The target is the cobalamin biosynthesis protein CbiX from Nitrosomonadales.

Target sequence: MASAIILFAHGARDPEWARPFHGILARLQQILPDTPVMVAYLECVQPTLADAVTQLAEEGTTSITLIPMFLARGGHLKEDLPKRLDLIRQQHPELNFNISPAIGEVDAILQNLADWVYQEHQRNKKPA

Starting nanobody, numbered sequentially along the chain: QVQLQESGGGLVQAGGSLRLSCAASGNISGIYFMGWYRQAPGKEREFVAGIAYGITLYADSVKGRFTISRDNAKNTVYLQMNSLKPEDTAVYYCAAKRENRLKAYWGQGTQVTVSS

Backbone model:
Amino acid sequence: MASAIILFAHGARDPEWARPFHGILARLQQILPDTPVMVAYLECVQPTLADAVTQLAEEGTTSITLIPMFLARGGHLKEDLPKRLDLIRQQHPELNFNISPAIGEVDAILQNLADWVYQEHQRNKKPA
Amino acid sequence: QVQLQESGGGLVQAGGSLRLSCAASGNISGIYFMGWYRQAPGKEREFVAGIAYGITLYADSVKGRFTISRDNAKNTVYLQMNSLKPEDTAVYYCAAKRENRLKAYWGQGTQVTVSS
């Protein structure tokens, strides 16, 4: 019985949009080589969230950790994601979904971003 | 449906070098990750180096000493291991992942032994 991770991102026509998410995937492969990890997209790019869930279910996944890769909770997360999940749950009643906060709402992530910004600012105040 | 063949392991003295190769064959379309893991006696398997979506990653213990590269035309990944230490002694396993199958494919492993 297997768990899997979906990184749920907005998507864009420009393939460079996916590069940061591929960077996260590469790092997850390092520490979780036997855990399925996929990126699924809201728009423009395959797979959609529904497609990713279908693929994982066909491969025997029973539990999915869904990570919304958004800095802010706009209408997409408040209205569209619950509706999409309701439809997906109807199609896959055997799956357990664990939905995390969006990354922009995670204190540890915000702290890391602030630290990086601070260090970048300090670099620009030098050269002593 | 993917077969991984490692080669290049062996015995080498500390400070020496080895180059490992891993060739993928079979249903190789859609391979997005290839990399190396190692397992020393009595220890858990650990990540060494990998390439995913063109992004190269290394374990901290090998940074600056090991270099991974990939020949996309041959679906072969190479691990150049320099400045080898006895602590690098392990069975080295190649792994690959395809987009349409979520479990990794593993090679049979190749022994690397570094003598002091």

Every structure and every effect on binding described here comes from a computational prediction, not a measurement.

Q: Does Tyr53Asn/Arg101Glu push the binder's predicted affinity up or down?

A: Down. In the starting design, Tyr53 in CDR2 rests against the target's helical His22, while Arg101 in CDR3 only grazes target Gln55 and Glu59. The candidate cannot be placed reliably on the target. Losing the ring or bringing a negative charge near Glu59 could each hurt, but their effects cannot be separated here. The starting sequence remains the working design.

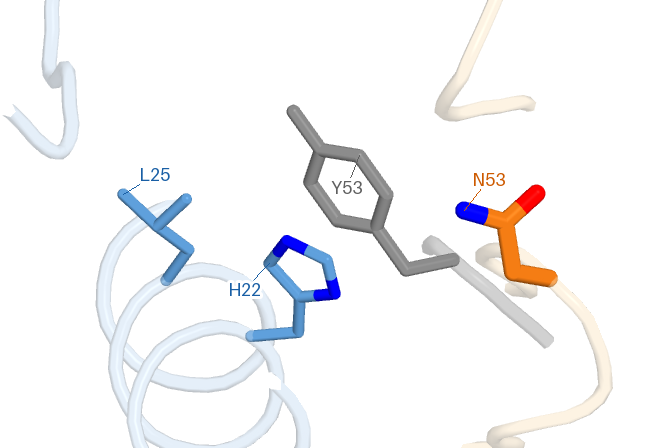
Tyr53Asn, overlaid on the earlier design's pose, with the old side chain gray, the new one orange, and target His22 and Leu25 blue. Dashes in these pictures mark polar contacts in a single prediction; the text goes by what most predictions agree on, which may be fewer bonds.

Q: Is the Ile55Val candidate predicted to bind more strongly than the working design?

A: No, more weakly. Ile55 in CDR2 lies against the target's helical Ala26, and with valine no dependable binding arrangement emerges. Alanine offers only a small nonpolar surface, so a partner one carbon shorter may fail to reach it.

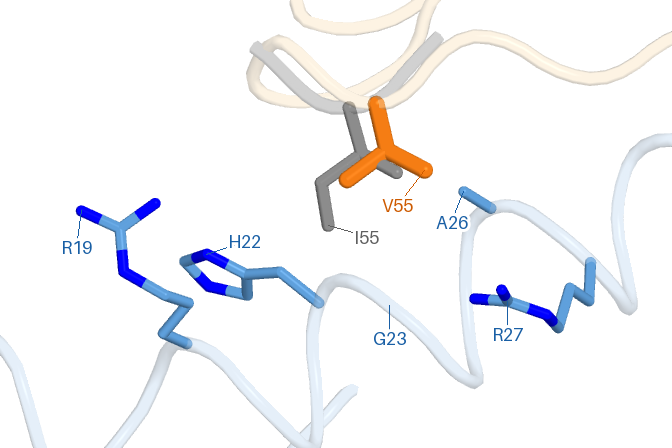
Ile55Val, with target Arg19, His22, Gly23, Ala26 and Arg27.

Q: Does predicted binding rise after Tyr53Lys?

A: No, it falls. The binder gives up the ring that meets target His22, and its position becomes uncertain. Lysine is long enough, but a flexible, charged chain is probably a poor replacement for a flat surface against histidine.

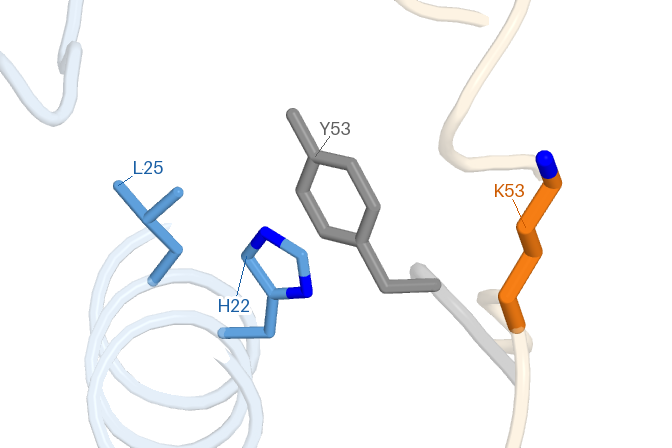
Tyr53Lys, overlaid on the earlier design's pose, with target His22 and Leu25.

Q: Is Tyr53Gly expected to bind at least as well as the working design?

A: No, it falls short. Glycine leaves no side chain to meet target His22, and again the model settles on no convincing complex. With asparagine and lysine also faring poorly, the likely common cause is the loss of tyrosine's packing surface.

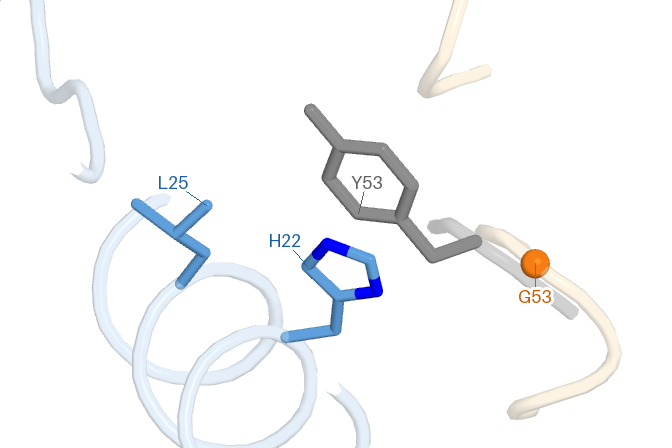
Tyr53Gly, overlaid on the earlier design's pose, with target His22 and Leu25.

Q: Does Ala52Asp/Leu102Asp reduce the binder's predicted hold on the target?

A: Yes, the modelled hold is reduced. Ala52 in CDR2 touches target Ala26, and Leu102 in CDR3 sits among target Pro36, Met38, Leu56 and Glu59. The candidate's contacts are too uncertain to read. Both substitutions bring charge to largely nonpolar surroundings, and Asp102 may also repel Glu59, so either could be responsible.

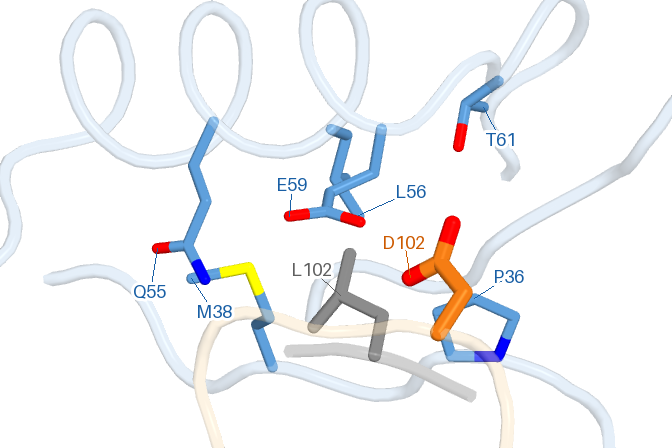
Leu102Asp, overlaid on the earlier design's pose, with target Pro36, Met38, Gln55, Leu56, Glu59 and Thr61.

Q: Good or bad for predicted binding: Leu102Gly?

A: Good, by a large margin. Leucine's packing against the target disappears, but the backbone of Gly102 now hydrogen-bonds to target Glu59 and to the backbone of Val37, in a target strand. Elsewhere, binder Tyr32 meets target Leu25, and binder Arg45 and Arg101 form salt bridges with target Asp34 and Glu59, respectively.

Removing the side chain plausibly lets CDR3 approach closely enough to pair with the strand, which suggests that even a residue with many contacts can be in the way. This candidate becomes the working design.

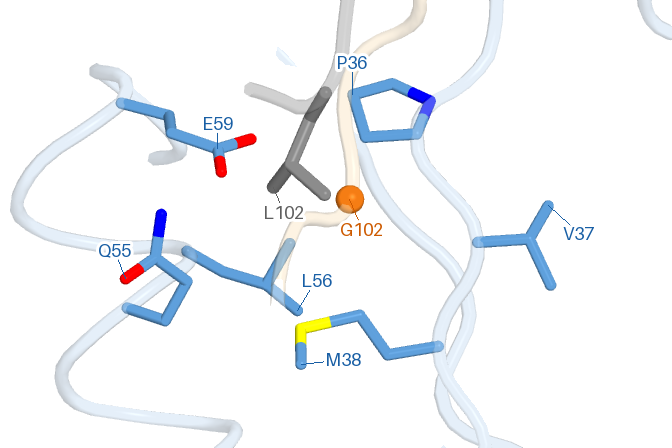
Leu102Gly, with target Pro36, Val37, Met38, Gln55, Leu56 and Glu59.

Q: Which way does Lys97Gln move the computed affinity?

A: Sharply down. Lys97 in CDR3 lies along the target's helical Gln29, and with glutamine the binder has no well-defined placement. Lysine's long nonpolar stem, its positive tip or both may be needed here, though the contacts do not explain so large a loss.

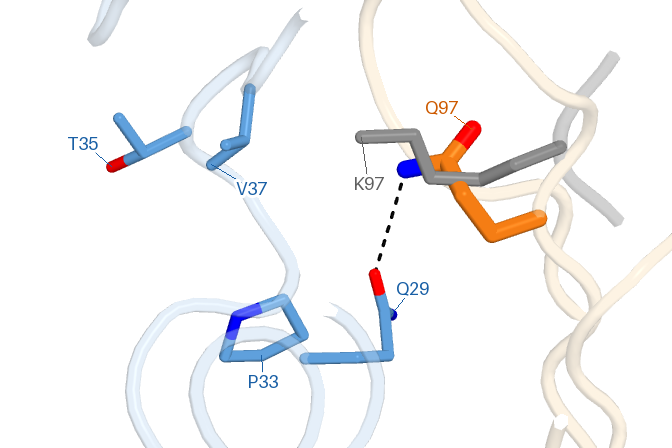
Lys97Gln, with target Gln29, Pro33, Thr35 and Val37.

Q: Is Tyr32Asp modelled as a stronger binder than the working design?

A: No, a weaker one. Tyr32 in CDR1 covers the target's helical Leu25, whereas aspartate finds no lasting partner. Binder Tyr53 takes up Leu25 and new hydrogen bonds reach the backbone of target Pro33 and Thr35, but binder Gly102 loses its bonds to Val37 and Glu59. A small charged group suits leucine poorly, and the disturbance appears to spread to CDR3.

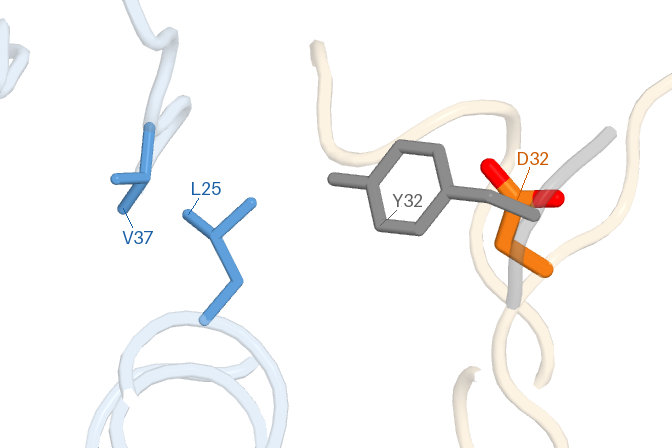
Tyr32Asp, with target Leu25 and Val37.

Q: Is binding expected to rise after Phe33Ala?

A: No, it falls. Phe33 in CDR1 leans on target Gln29, a contact that alanine does not keep. Despite new hydrogen bonds elsewhere, binder Tyr32 leaves target Leu25, and binder Tyr37 and Gly102 lose their bonds to target Gln29 and Val37. The ring may help seat its neighbours along the helix.

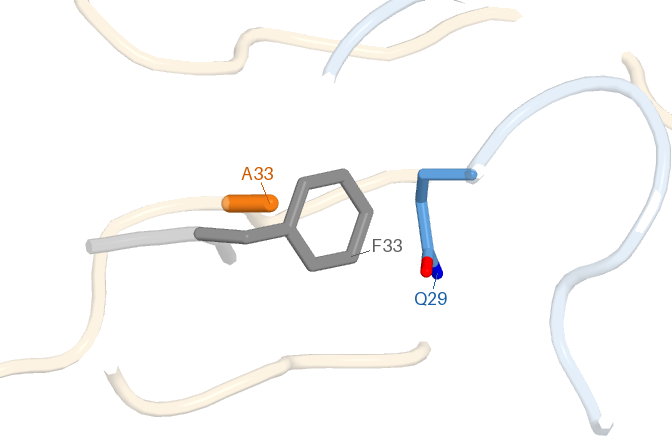
Phe33Ala, with target Gln29.

Q: If the bar is the working design's predicted binding, does Gly54Asp clear it?

A: Yes, and far surpasses it. Gly54 in CDR2 has no consistent contact with the target, while aspartate forms a salt bridge with the target's helical Arg19. The adjacent binder Ile55 also comes to rest on target His22. The new charge pair probably anchors CDR2 at this end of the helix. Asp54 joins Gly102 in the working design.

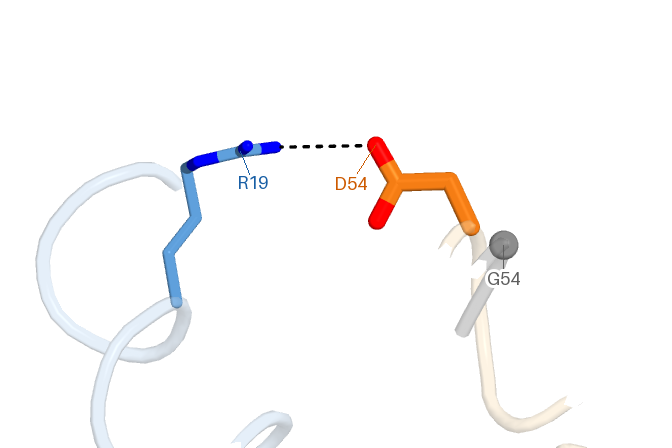
Gly54Asp, with target Arg19.

Q: Does Asp54Asn loosen the modelled hold on the target?

A: Yes, it does. The salt bridge to target Arg19 is gone, and asparagine makes no stable contact in its place. Because the two side chains are nearly the same size and shape, the comparison points to negative charge as the useful feature at binder position 54.

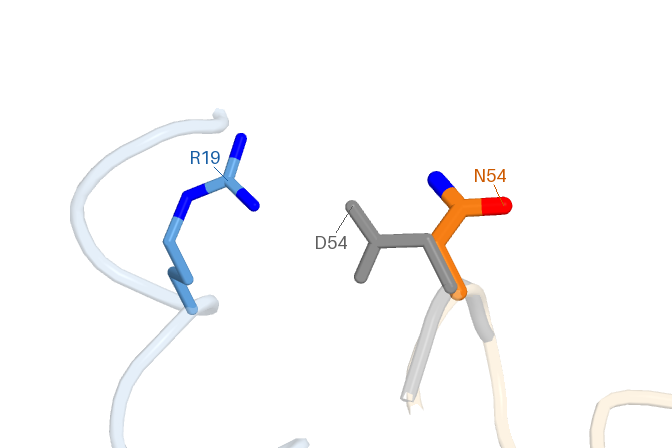
Asp54Asn, with target Arg19.

Q: Is Gly102Asn good or bad for computed binding?

A: Very bad. Asparagine fits against target Pro36, Met38 and Leu56 and hydrogen-bonds to Glu59, but glycine's backbone pairing with Val37 is lost. So are binder Arg101's salt bridge and binder Lys103's packing against Pro36 and backbone bond to Glu59. As with leucine, a side chain here seems to keep the loop from its preferred position.

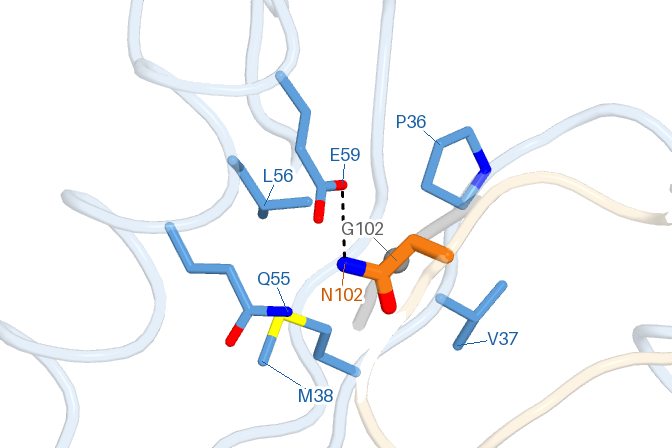
Gly102Asn, with target Pro36, Val37, Met38, Gln55, Leu56 and Glu59.

Q: Does Asp54Gly/Arg101Gly send predicted affinity up or down?

A: Far down. The binder loses its salt bridges to target Arg19 and Glu59. Gly54 has no regular partner, Gly101 only brushes the target, and binder Gly102 no longer pairs with target Val37. Undoing the valuable Asp54 could account for a large drop alone, so Arg101's share is unknown.

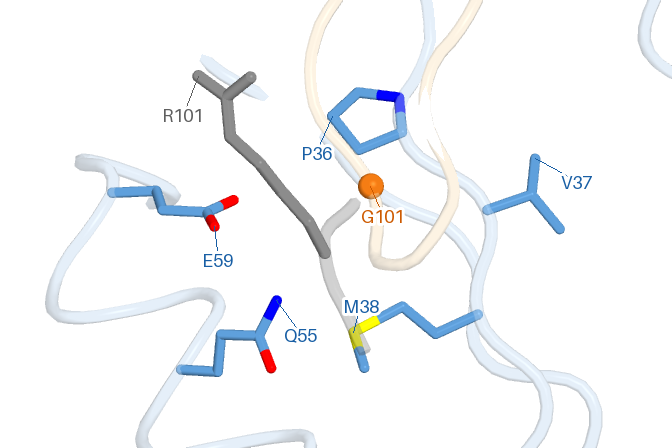
Arg101Gly, with target Pro36, Val37, Met38, Gln55 and Glu59.

Q: Does Tyr32Arg give a stronger predicted binder than the working design?

A: No, a much weaker one. Arginine does not maintain tyrosine's contact with target Leu25. Binder Tyr37 switches its hydrogen bond from target Gln29 to the backbone of Gln30, while binder Ile55 leaves target His22 and binder Gly102 loses its bond to target Val37. The binder appears to shift, suggesting that bulk alone cannot replace the aromatic face.

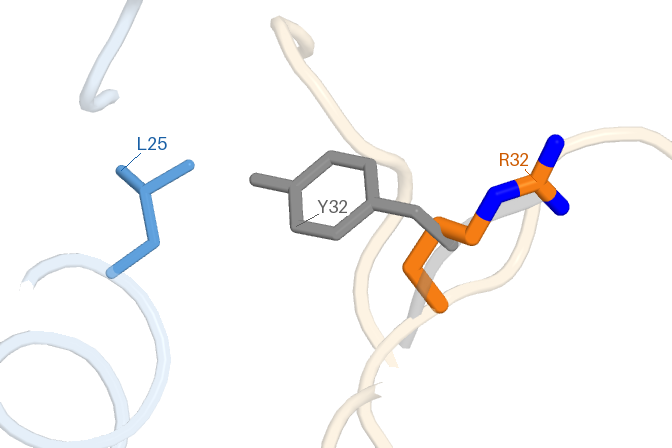
Tyr32Arg, with target Leu25.

Q: Does modelled binding rise with Tyr32Ser?

A: No, it falls steeply. Serine gives up target Leu25 and only skims Gln29. Binder Tyr37 again moves to target Gln30, and binder Gly102 loses its bonds to target Val37 and Glu59. Acidic, basic and small polar replacements all lose both Leu25 and the strand pairing at these positions, so Tyr32's packing probably steadies the wider interface.

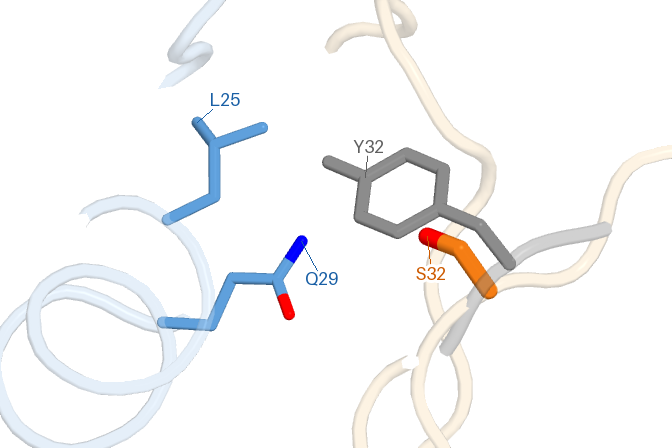
Tyr32Ser, with target Leu25 and Gln29.

Q: Is Tyr53Leu predicted to be at least as good a binder as the working design?

A: Yes, it roughly matches it. Leucine keeps the contact with target His22 and adds Arg19. Binder Tyr32 and Glu99 also engage His22 as Ile55 leaves it, and binder Phe33 replaces Ala52 against target Ala26. A sizeable nonpolar surface may be enough at position 53, although asparagine, lysine and glycine were tested in an earlier background. With no clear gain, the working design keeps tyrosine.

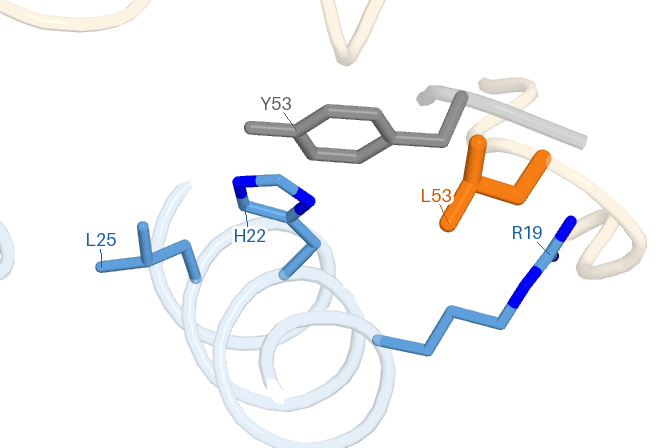
Tyr53Leu, with target Arg19, His22 and Leu25.

Q: Does Phe33Tyr/Glu99Ile weaken the expected hold on the target?

A: No, the predicted hold becomes firmer. Tyr33 retains the ring's contact with target Gln29 and extends to Ala26. In CDR3, Glu99 has no persistent contact, and isoleucine only grazes target His22. Binder Tyr32 now also meets His22, while binder Tyr53 hydrogen-bonds to it and rests against target Arg19.

In exchange, binder Tyr37 loses a hydrogen bond to Gln29, and binder Ala52 and Ile55 leave Ala26 and His22. The aromatic residues seem to fit the helix better overall, but neither substitution is tested alone, so neither can take the credit. Both enter the working design.

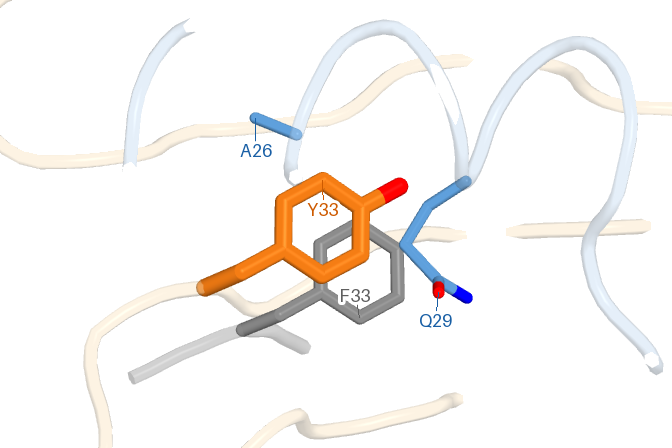
Phe33Tyr, with target Ala26 and Gln29.

Q: Good or bad for modelled binding: Asn100Tyr?

A: Neither, it seems. Asn100 in CDR3 lightly touches target Met38, Gln46, Pro47 and Gln55, and tyrosine settles against the loop residues Gln46 and Pro47. The contacts do not show why this added packing brings no clear benefit. The working design keeps asparagine.

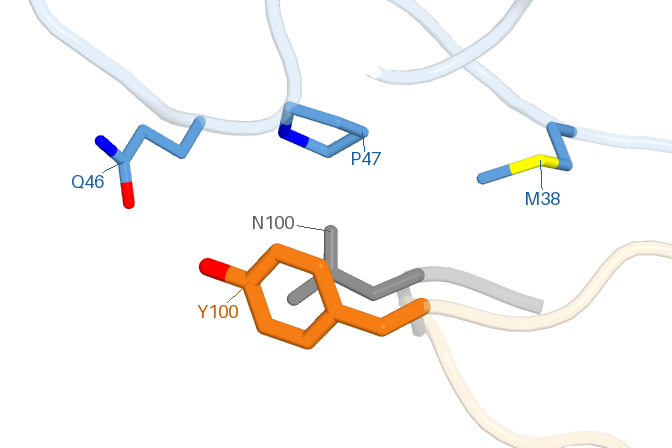
Asn100Tyr, with target Met38, Gln46 and Pro47.

The best design overall carries Phe33Tyr/Gly54Asp/Glu99Ile/Leu102Gly. It is predicted to bind far better than the starting nanobody, and its interface is modelled with confidence.

Final sequence: QVQLQESGGGLVQAGGSLRLSCAASGNISGIYYMGWYRQAPGKEREFVAGIAYDITLYADSVKGRFTISRDNAKNTVYLQMNSLKPEDTAVYYCAAKRINRGKAYWGQGTQVTVSS

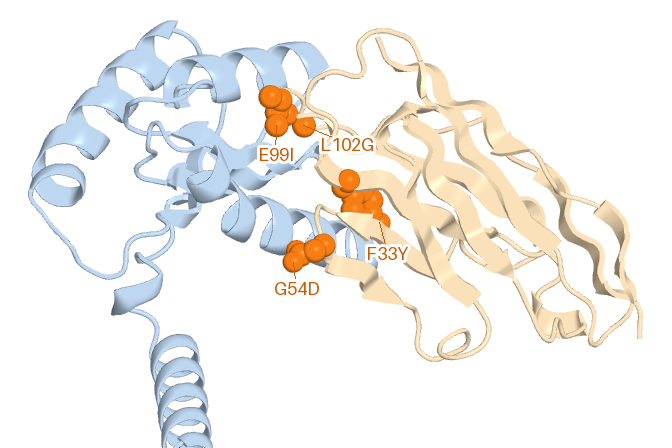
The whole final complex, with the target pale blue, the binder pale orange, and side chains that differ from the start as orange spheres.

The predictions favor a binder that covers the target's helix from Arg19 to Gln30 with aromatic and nonpolar side chains. That means tyrosine at binder position 32 against His22 and Leu25, a ring at 33 against Gln29, and tyrosine or leucine at 53 against His22. Tyr33 is favored in combination with Ile99. A negative charge at 54 pairs with target Arg19, lysine at 97 lies along Gln29, and isoleucine does better than valine at 55 in the starting design. Binder Tyr37, Phe47, Leu57 and Trp106 also contact the helix or the following loop, though alternatives to them are untested.

Beside the helix, the predictions favor glycine at binder position 102, whose backbone pairs with target Val37, flanked by Arg101 and Lys103 engaging target Glu59. They disfavor the side chains tried at 102, charged or small replacements for the rings, glutamine at 97, and loss of the charge at 54. New hydrogen bonds elsewhere do not rescue any candidate that gives up the backbone pairing with Val37.